# Minibinder variants against a bacterial monooxygenase

The site on this bacterial monooxygenase posed a problem of mixed chemistry. Methionines and small aliphatic side chains lay where helices met β-strands, with charged residues and backbone polar groups close by. A binder had to cover the nonpolar surface while making up for any water it displaced from the polar groups. The starting design was a helical minibinder of 78 residues.

Target sequence: MSKQILQVNFKMKITGAQYKQTYEPVAGVLAAVPGLVWKVWIVNDQEHEAGGIYLFDSEASMKAFMGGEIVASVMANSDLSDFSVKTFGIIEDLSAVTRGPVKSALNIAV

Starting binder sequence: MNKRPVSEEEIDEVLEELFEEFKEEIRELGIDTKEARREYRRLLRKQRRKGFSKKTAHRALKFYIAFDLEEARQRANQ

Predicted structure:
Amino acid sequence: MSKQILQVNFKMKITGAQYKQTYEPVAGVLAAVPGLVWKVWIVNDQEHEAGGIYLFDSEASMKAFMGGEIVASVMANSDLSDFSVKTFGIIEDLSAVTRGPVKSALNIAV
Amino acid sequence: MNKRPVSEEEIDEVLEELFEEFKEEIRELGIDTKEARREYRRLLRKQRRKGFSKKTAHRALKFYIAFDLEEARQRANQ
Repeated sequence: MSKQILQVNFKMKITGAQYKQTYEPVAGVLAAVPGLVWKVWIVNDQEHEAGGIYLFDSEASMKAFMGGEIVASVMANSDLSDFSVKTFGIIEDLSAVTRGPVKSALNIAV
Repeated sequence: MNKRPVSEEEIDEVLEELFEEFKEEIRELGIDTKEARREYRRLLRKQRRKGFSKKTAHRALKFYIAFDLEEARQRANQ
């Protein structure tokens, strides 16, 4: 199973602080999403833009997230617009040289 | 709160609009729109329990097709 990066960006009518306040309760829910290794929350207040960079352990877990409740609630939020979505595989050996955190917990030998 | 949940007929209308909007990419990347329609209805059916409006459904469906197109582009570049 190959790991995937999901990048979602969008414009917003609110400030980054308001965006953070709105979605702060969701961070714990995101932490429990099956197959989500981590998310980096990103914001650019000057461009009225926010989003996330997600590492998923598989294409299947990424696809399940896209069809799930969290994404649905984001689509219902009229303060957000102009969604863009990109997916990437990982060049793992180069990422390791620069200490990119792309290893899953399953890389721990038992 | 959501006074008018999206109907099945409205979902079909939105899907026809989106498939036309992305017609060239769909054709080039080989997306099976019959299969996509079934899958997107299934995904959206779970969300309709929350009373999604036609506008919210349009945004979600557009996001689903955008994701599938991006996934297909990634495969085509291998």

Every structure and effect reported here was computed, not measured. The binder met the target through its second and third helices and the loop between them. Each mutant was made from the running best, initially the starting design, and compared with it.

Mutant 1. When E70D was introduced into the running best, predicted binding declined sharply. Binder Glu70, in helix 3, had rested against target Lys86 and Thr87 and hydrogen-bonded to the Thr87 backbone. The mutant could not be placed reliably on the target. Aspartate keeps the charge but is one carbon shorter, which suggested that reach to this strand mattered. Glu70 stayed.

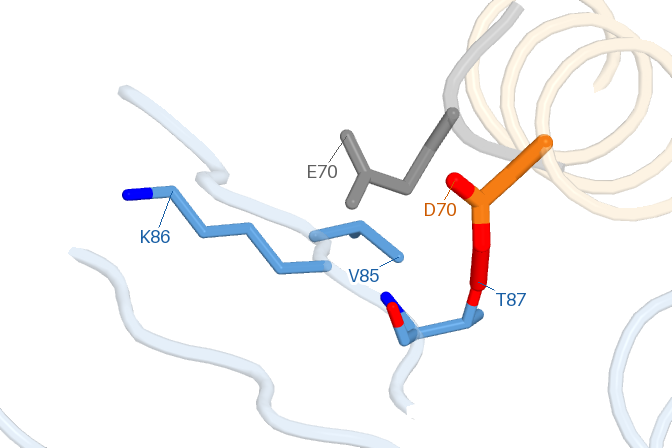
E70D beside target Val85, Lys86 and Thr87, with the old side chain in gray, the new one in orange and target residues in blue. The close-ups each come from a single predicted structure, whose polar contacts are dashed; the text counts only contacts that most of the models share.

Mutant 2. Y64Q seemed to hurt modelled binding badly. Binder Tyr64, in helix 3, had only grazed target Met66 and Gly67, yet glutamine left the binding mode uncertain. Such light contacts did not explain so large a loss, though the ring may have supported neighbouring side chains. Tyr64 was retained.

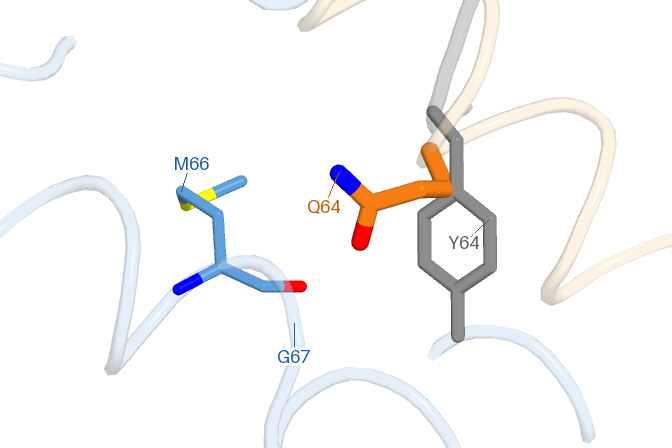
Y64Q near target Met66 and Gly67.

Mutant 3. The N2E+K46R variant was predicted to bind far more avidly than the running best. Binder position 2, in a loop, made no lasting target contact as either residue. In helix 2, Lys46 had only brushed target Glu69, whereas Arg46 hydrogen-bonded to the backbone of target Gly67, plausibly helped by the reach and multiple donors of its guanidinium group. Binder Lys50 and Ala60 gained packing against target Glu69 and Ala72, respectively, and binder Tyr64 gained a hydrogen bond to target Lys63. Binder Gln47 lost its packing against target Ala72, and binder Glu71 its salt bridge to target Lys63. This mutant alone could not separate the two substitutions, and both were carried forward.

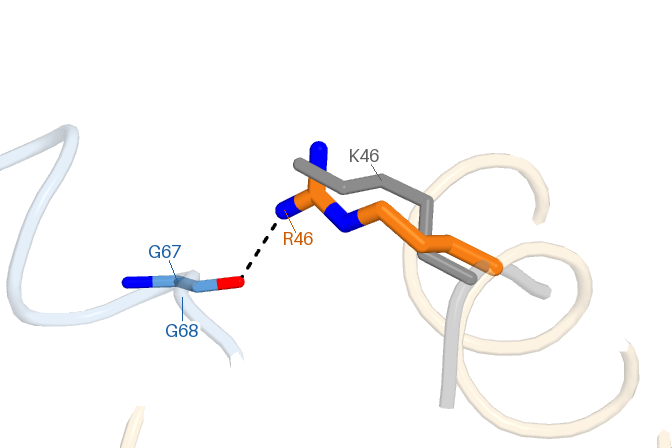
K46R beside target Gly67 and Gly68.

Mutant 4. In the predictions, E39N+F67G appeared to compromise binding severely. Binder Glu39, in helix 2, had formed a salt bridge with target Lys63. Binder Phe67, in helix 3, had nestled among target Leu6, Met62, Lys63, Met66, Val85 and Thr87, spanning helix and strands. No dependable complex emerged for the mutant. The lost charge, the lost ring and glycine's tendency to destabilize helices could each have contributed. Neither substitution was kept.

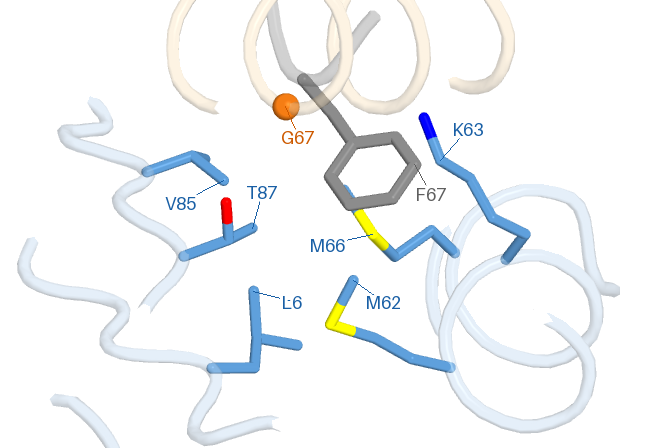
F67G among target Leu6, Met62, Lys63, Met66, Val85 and Thr87.

Mutant 5. With F52Y, the modelled binder held the target about as firmly as before. Phe52, in the binder's loop between helices 2 and 3, had lain against target Ala72 and Ser73. Tyrosine kept those contacts and reached target Ala76, while binder Ala60 lost touch with target Ala72. The ring apparently did the same job with or without a hydroxyl. The running best kept Phe52.

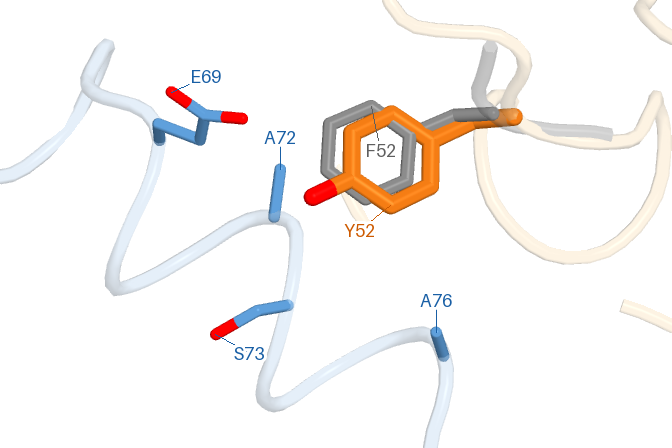
F52Y beside target Glu69, Ala72, Ser73 and Ala76.

Mutant 6. When F67W was introduced, computed binding fell steeply. Binder Phe67 had fitted between the target's helical Met62 and Met66 and its strand residues Leu6, Val85 and Thr87. With tryptophan, the binder had no trustworthy placement. Since indole is also aromatic and largely nonpolar, its size or shape was the likely difficulty. The substitution was dropped.

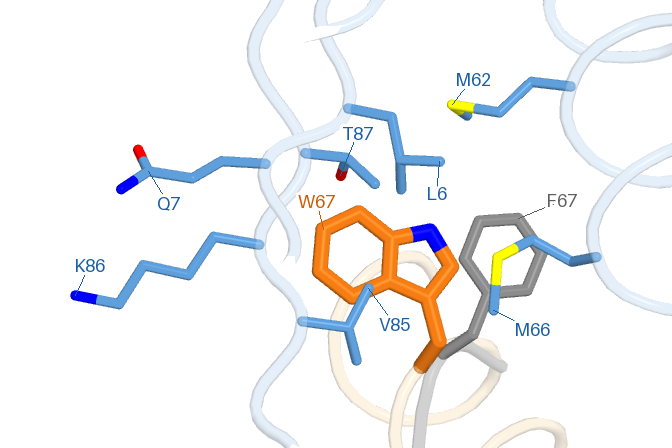
F67W laid onto the earlier design's pose, with target residues including Leu6, Met62, Met66, Val85 and Thr87.

Mutant 7. R59Y seemed to do great harm to predicted binding. Binder Arg59, in helix 3, had hydrogen-bonded to the backbone of target Met75, Asn77 and Leu80, where a helix gave way to a loop, and had also leaned on Met75. The mutant complex was too uncertain to interpret. A guanidinium group can donate to several carbonyls at once, an arrangement that tyrosine's hydroxyl probably could not reproduce. Arg59 stayed.

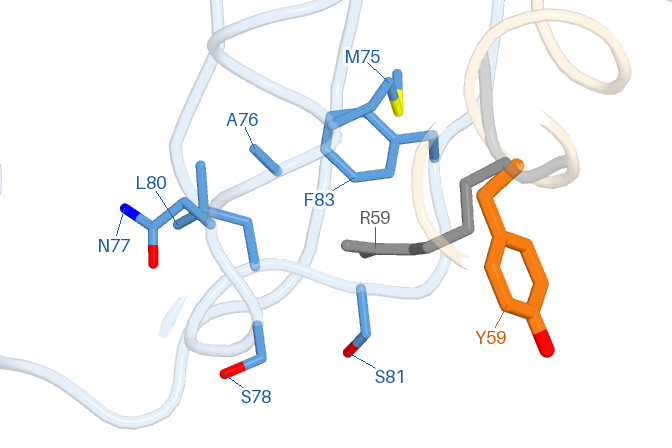
R59Y superimposed on the earlier design's pose, near target Met75, Asn77, Leu80 and their neighbours.

Mutant 8. The K50H variant was expected to bind much less avidly than the running best. Binder Lys50, in helix 2, had lain along target Glu69 and formed a salt bridge with it. Histidine gave no reliable binding mode. Being shorter and mostly uncharged at neutral pH, it was presumably a poor partner for the carboxylate. Lys50 was retained.

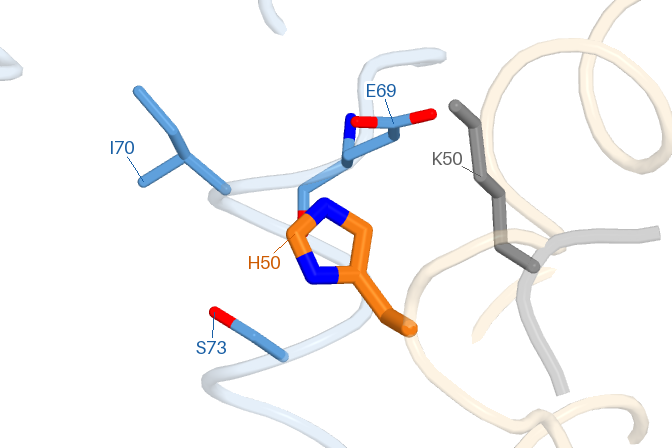
K50H laid onto the earlier design's pose, beside target Glu69, Ile70 and Ser73.

Mutant 9. By the computation, Q47Y appeared to boost binding. Binder Gln47, in helix 2, had no consistent target contact in the running best. Tyr47 hydrogen-bonded to the backbone of target Gly67 and settled against Gly67 and Ala72, while binder Arg75 gained a salt bridge to target Glu59. Glycine and alanine leave the backbone accessible, so this patch plausibly suited a flat ring tipped with a hydrogen-bond donor. Q47Y joined N2E+K46R in the running best.

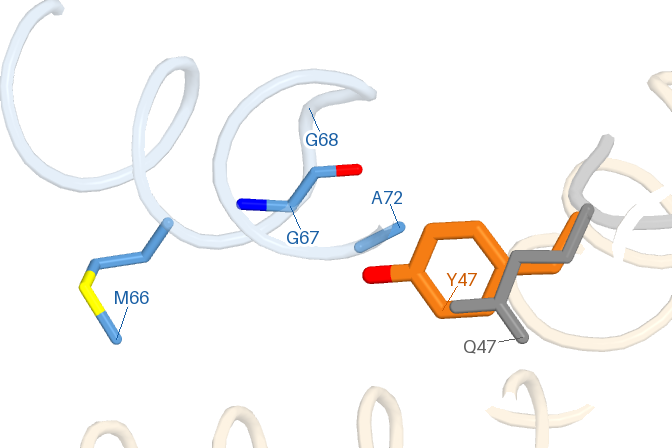
Q47Y beside target Met66, Gly67, Gly68 and Ala72.

Mutant 10. With T56F, the binder was predicted to hold the target far less firmly. Binder Thr56, in helix 3, had sat against target Met75 and Ala76, and the mutant could not be positioned with confidence. The two helices probably approached too closely here to admit a phenyl ring, however well it matched the nonpolar surface. Thr56 stayed.

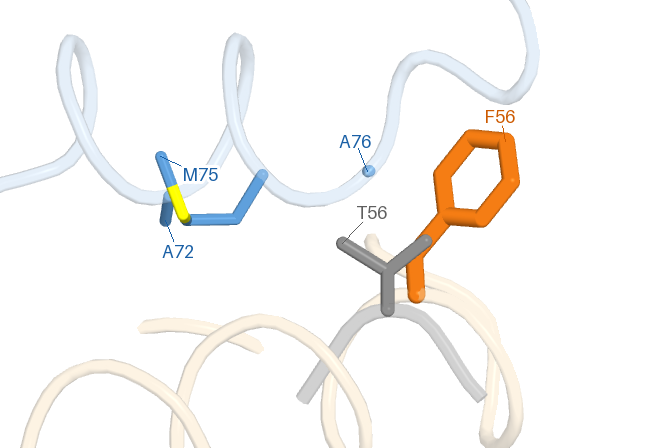
T56F near target Ala72, Met75 and Ala76.

Mutant 11. When F63M was introduced, predicted binding held roughly steady. Binder Phe63, in helix 3, had contacted a hydrophobic patch formed by target Val8, Met66, Val71, Met75, Phe83 and Val85. Methionine reached all of these except Val71, and binder Phe67 lost contact with target Leu6. A flexible nonpolar chain seemed able to cover the patch about as well as a ring. The running best kept Phe63.

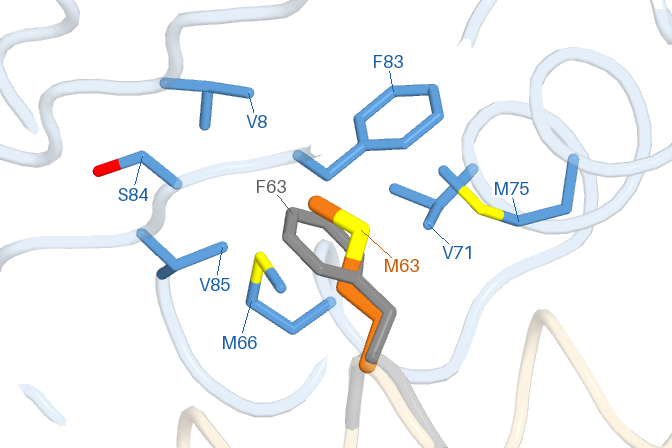
F63M among target Val8, Met66, Val71, Met75, Phe83, Ser84 and Val85.

Mutant 12. E70L seemed to weaken modelled binding greatly. Binder Glu70 had lain against target Lys86 and Thr87, whereas leucine only skimmed target Val85. Binder Arg59 also lost its hydrogen bond to the target's Asn77 backbone, binder Phe63 its contact with target Val8, and binder Tyr64 its hydrogen bond to target Lys63. Together with E70D, this suggested that the position needed both length and a polar tip. Glu70 was retained.

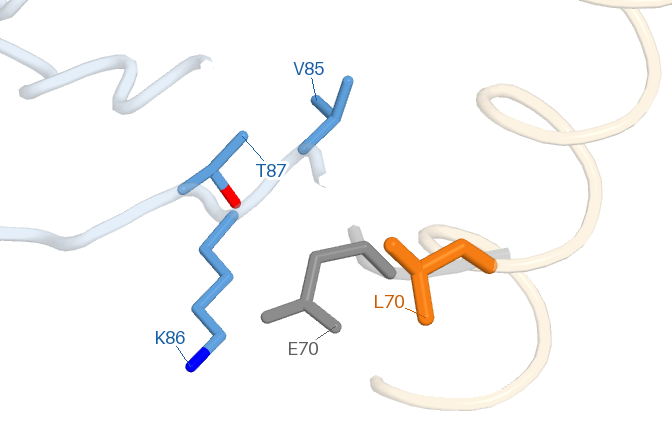
E70L beside target Val85, Lys86 and Thr87.

Mutant 13. The E2N variant was predicted to bind about as well as the running best. It restored the starting residue at binder position 2, where neither side chain engaged the target steadily. This pointed to K46R as the likely source of the gain in mutant 3, although the reversion was tested with Tyr47 already present. Glu2 remained.

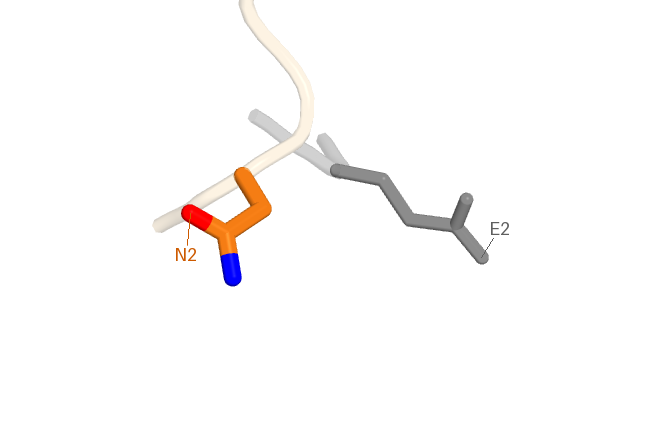
E2N with the old binder laid onto the new pose and no target residue near enough to be drawn.

Mutant 14. In the predictions, F67E appeared to compromise binding heavily. Binder Phe67 had been surrounded by largely nonpolar groups, including target Leu6, Met62, Met66 and Val85, and glutamate yielded no credible complex. Burying a carboxylate there would be expected to carry a high desolvation cost. Alongside the tryptophan and glycine-containing mutants, the result suggested a need for nonpolar bulk of a particular size. Phe67 stayed.

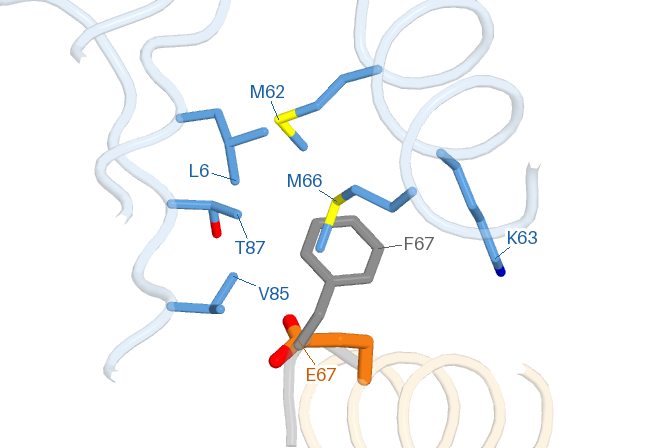
F67E among target Leu6, Met62, Lys63, Met66, Val85 and Thr87.

Mutant 15. With F52Y+Y64F, the modelled binder held the target about as firmly as the running best did. Binder position 52 touched target Glu69, Ala72 and Ser73 with either ring. Binder Phe64 kept tyrosine's packing against target Lys63, Met66 and Gly67 but lacked its hydrogen bond to Lys63. Target Thr87 gained a hydrogen bond from binder Glu71 and packing from binder Gln74, while binder Arg75 lost its salt bridge to target Glu59. Set beside Y64Q, this implied that the ring at position 64 mattered more than its hydroxyl. Neither substitution was carried forward.

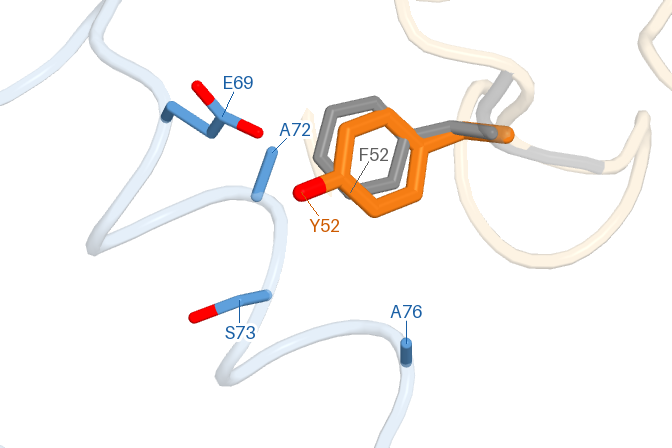
F52Y near target Glu69, Ala72, Ser73 and Ala76.

Mutant 16. When F63N+Y64E was introduced, computed binding dropped sharply. Binder Phe63 had covered the hydrophobic patch around target Met66, Met75 and Phe83, while binder Tyr64 had rested on target Lys63, Met66 and Gly67. The mutant's placement was unresolved. Replacing adjacent rings with polar groups probably removed much of the nonpolar packing, though the loss could not be assigned to either substitution alone. Both were dropped.

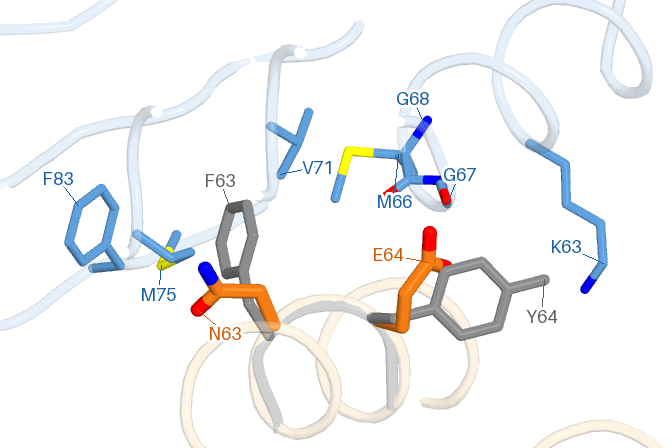
F63N+Y64E laid onto the earlier design's pose, with target residues including Lys63, Met66, Gly67, Met75 and Phe83.

Mutant 17. K50R+R59F seemed to hurt predicted binding severely. Binder Lys50 had paired with target Glu69, and binder Arg59 with the backbone of target Met75, Asn77 and Leu80. No reliable arrangement was found for the mutant. Arginine preserved the charge at position 50, whereas a phenyl ring at 59 could donate no hydrogen bonds. Given R59Y, this made R59F the likelier cause, but K50R was never tested alone. Neither was kept.

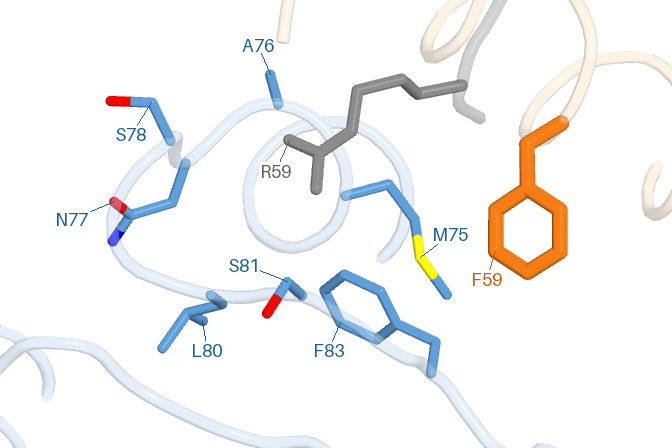
R59F near target Met75, Asn77, Leu80 and their neighbours.

Mutant 18. The F63L+D68Y variant was expected to bind about as well as the running best. Binder Leu63 still met target Met66, Met75, Phe83 and Val85 but fell short of Val8 and Val71. Binder Asp68, also in helix 3, had formed a salt bridge with target Lys63, which Tyr68 merely brushed. Also lost were the links from binder Tyr64, Phe67 and Arg75 to target Lys63 (a hydrogen bond), Leu6 and Glu59, respectively. Leucine apparently supplied enough nonpolar surface, and the lost salt bridges seemed dispensable in this combination. The running best was unchanged.

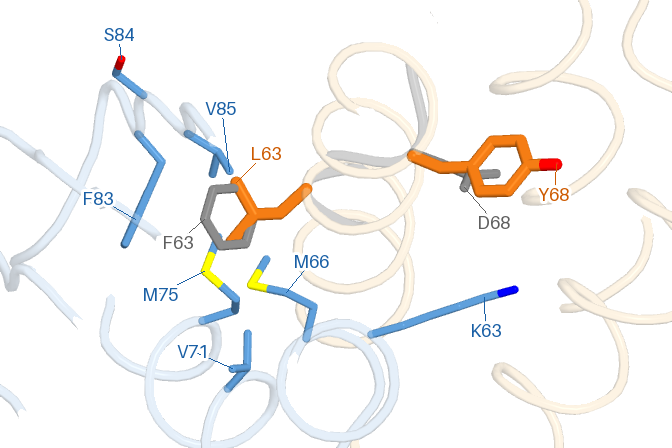
F63L+D68Y with target Lys63, Met66, Val71, Met75, Phe83, Ser84 and Val85.

The best design overall carried N2E+K46R+Q47Y. It ranked far above the start in predicted binding, and its interface was modelled with confidence.

Final binder sequence: MEKRPVSEEEIDEVLEELFEEFKEEIRELGIDTKEARREYRRLLRRYRRKGFSKKTAHRALKFYIAFDLEEARQRANQ

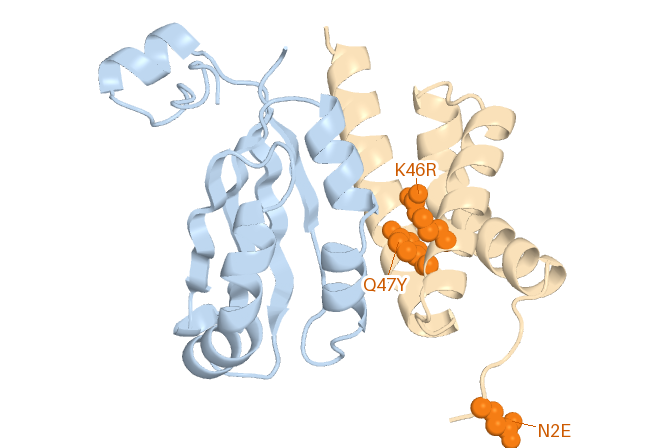
The final complex, with the target in pale blue, the binder in pale orange and the side chains that differ from the start as orange spheres.

The predictions favored a binder whose third helix laid nonpolar side chains across the target's helices and strands. Binder position 67 did best with phenylalanine, while position 63 accepted phenylalanine, methionine or, alongside D68Y, leucine. Positions 52 and 64 were suited by a phenyl ring with or without a hydroxyl, and position 56 by compact threonine.

Around that core, the predictions favored binder Arg59 against the target backbone at Met75, Asn77 and Leu80, binder Lys50 opposite target Glu69, and binder Glu70 along target Lys86 and Thr87. Near target Gly67 they favored binder Tyr47 and probably Arg46, although only Tyr47 held a hydrogen bond to that backbone in the final model. The binder changes they argued against were larger side chains at 56 or 67, polar replacements for the rings at 63, 64 and 67, aromatic residues at 59, histidine at 50, and a shorter or nonpolar side chain at 70.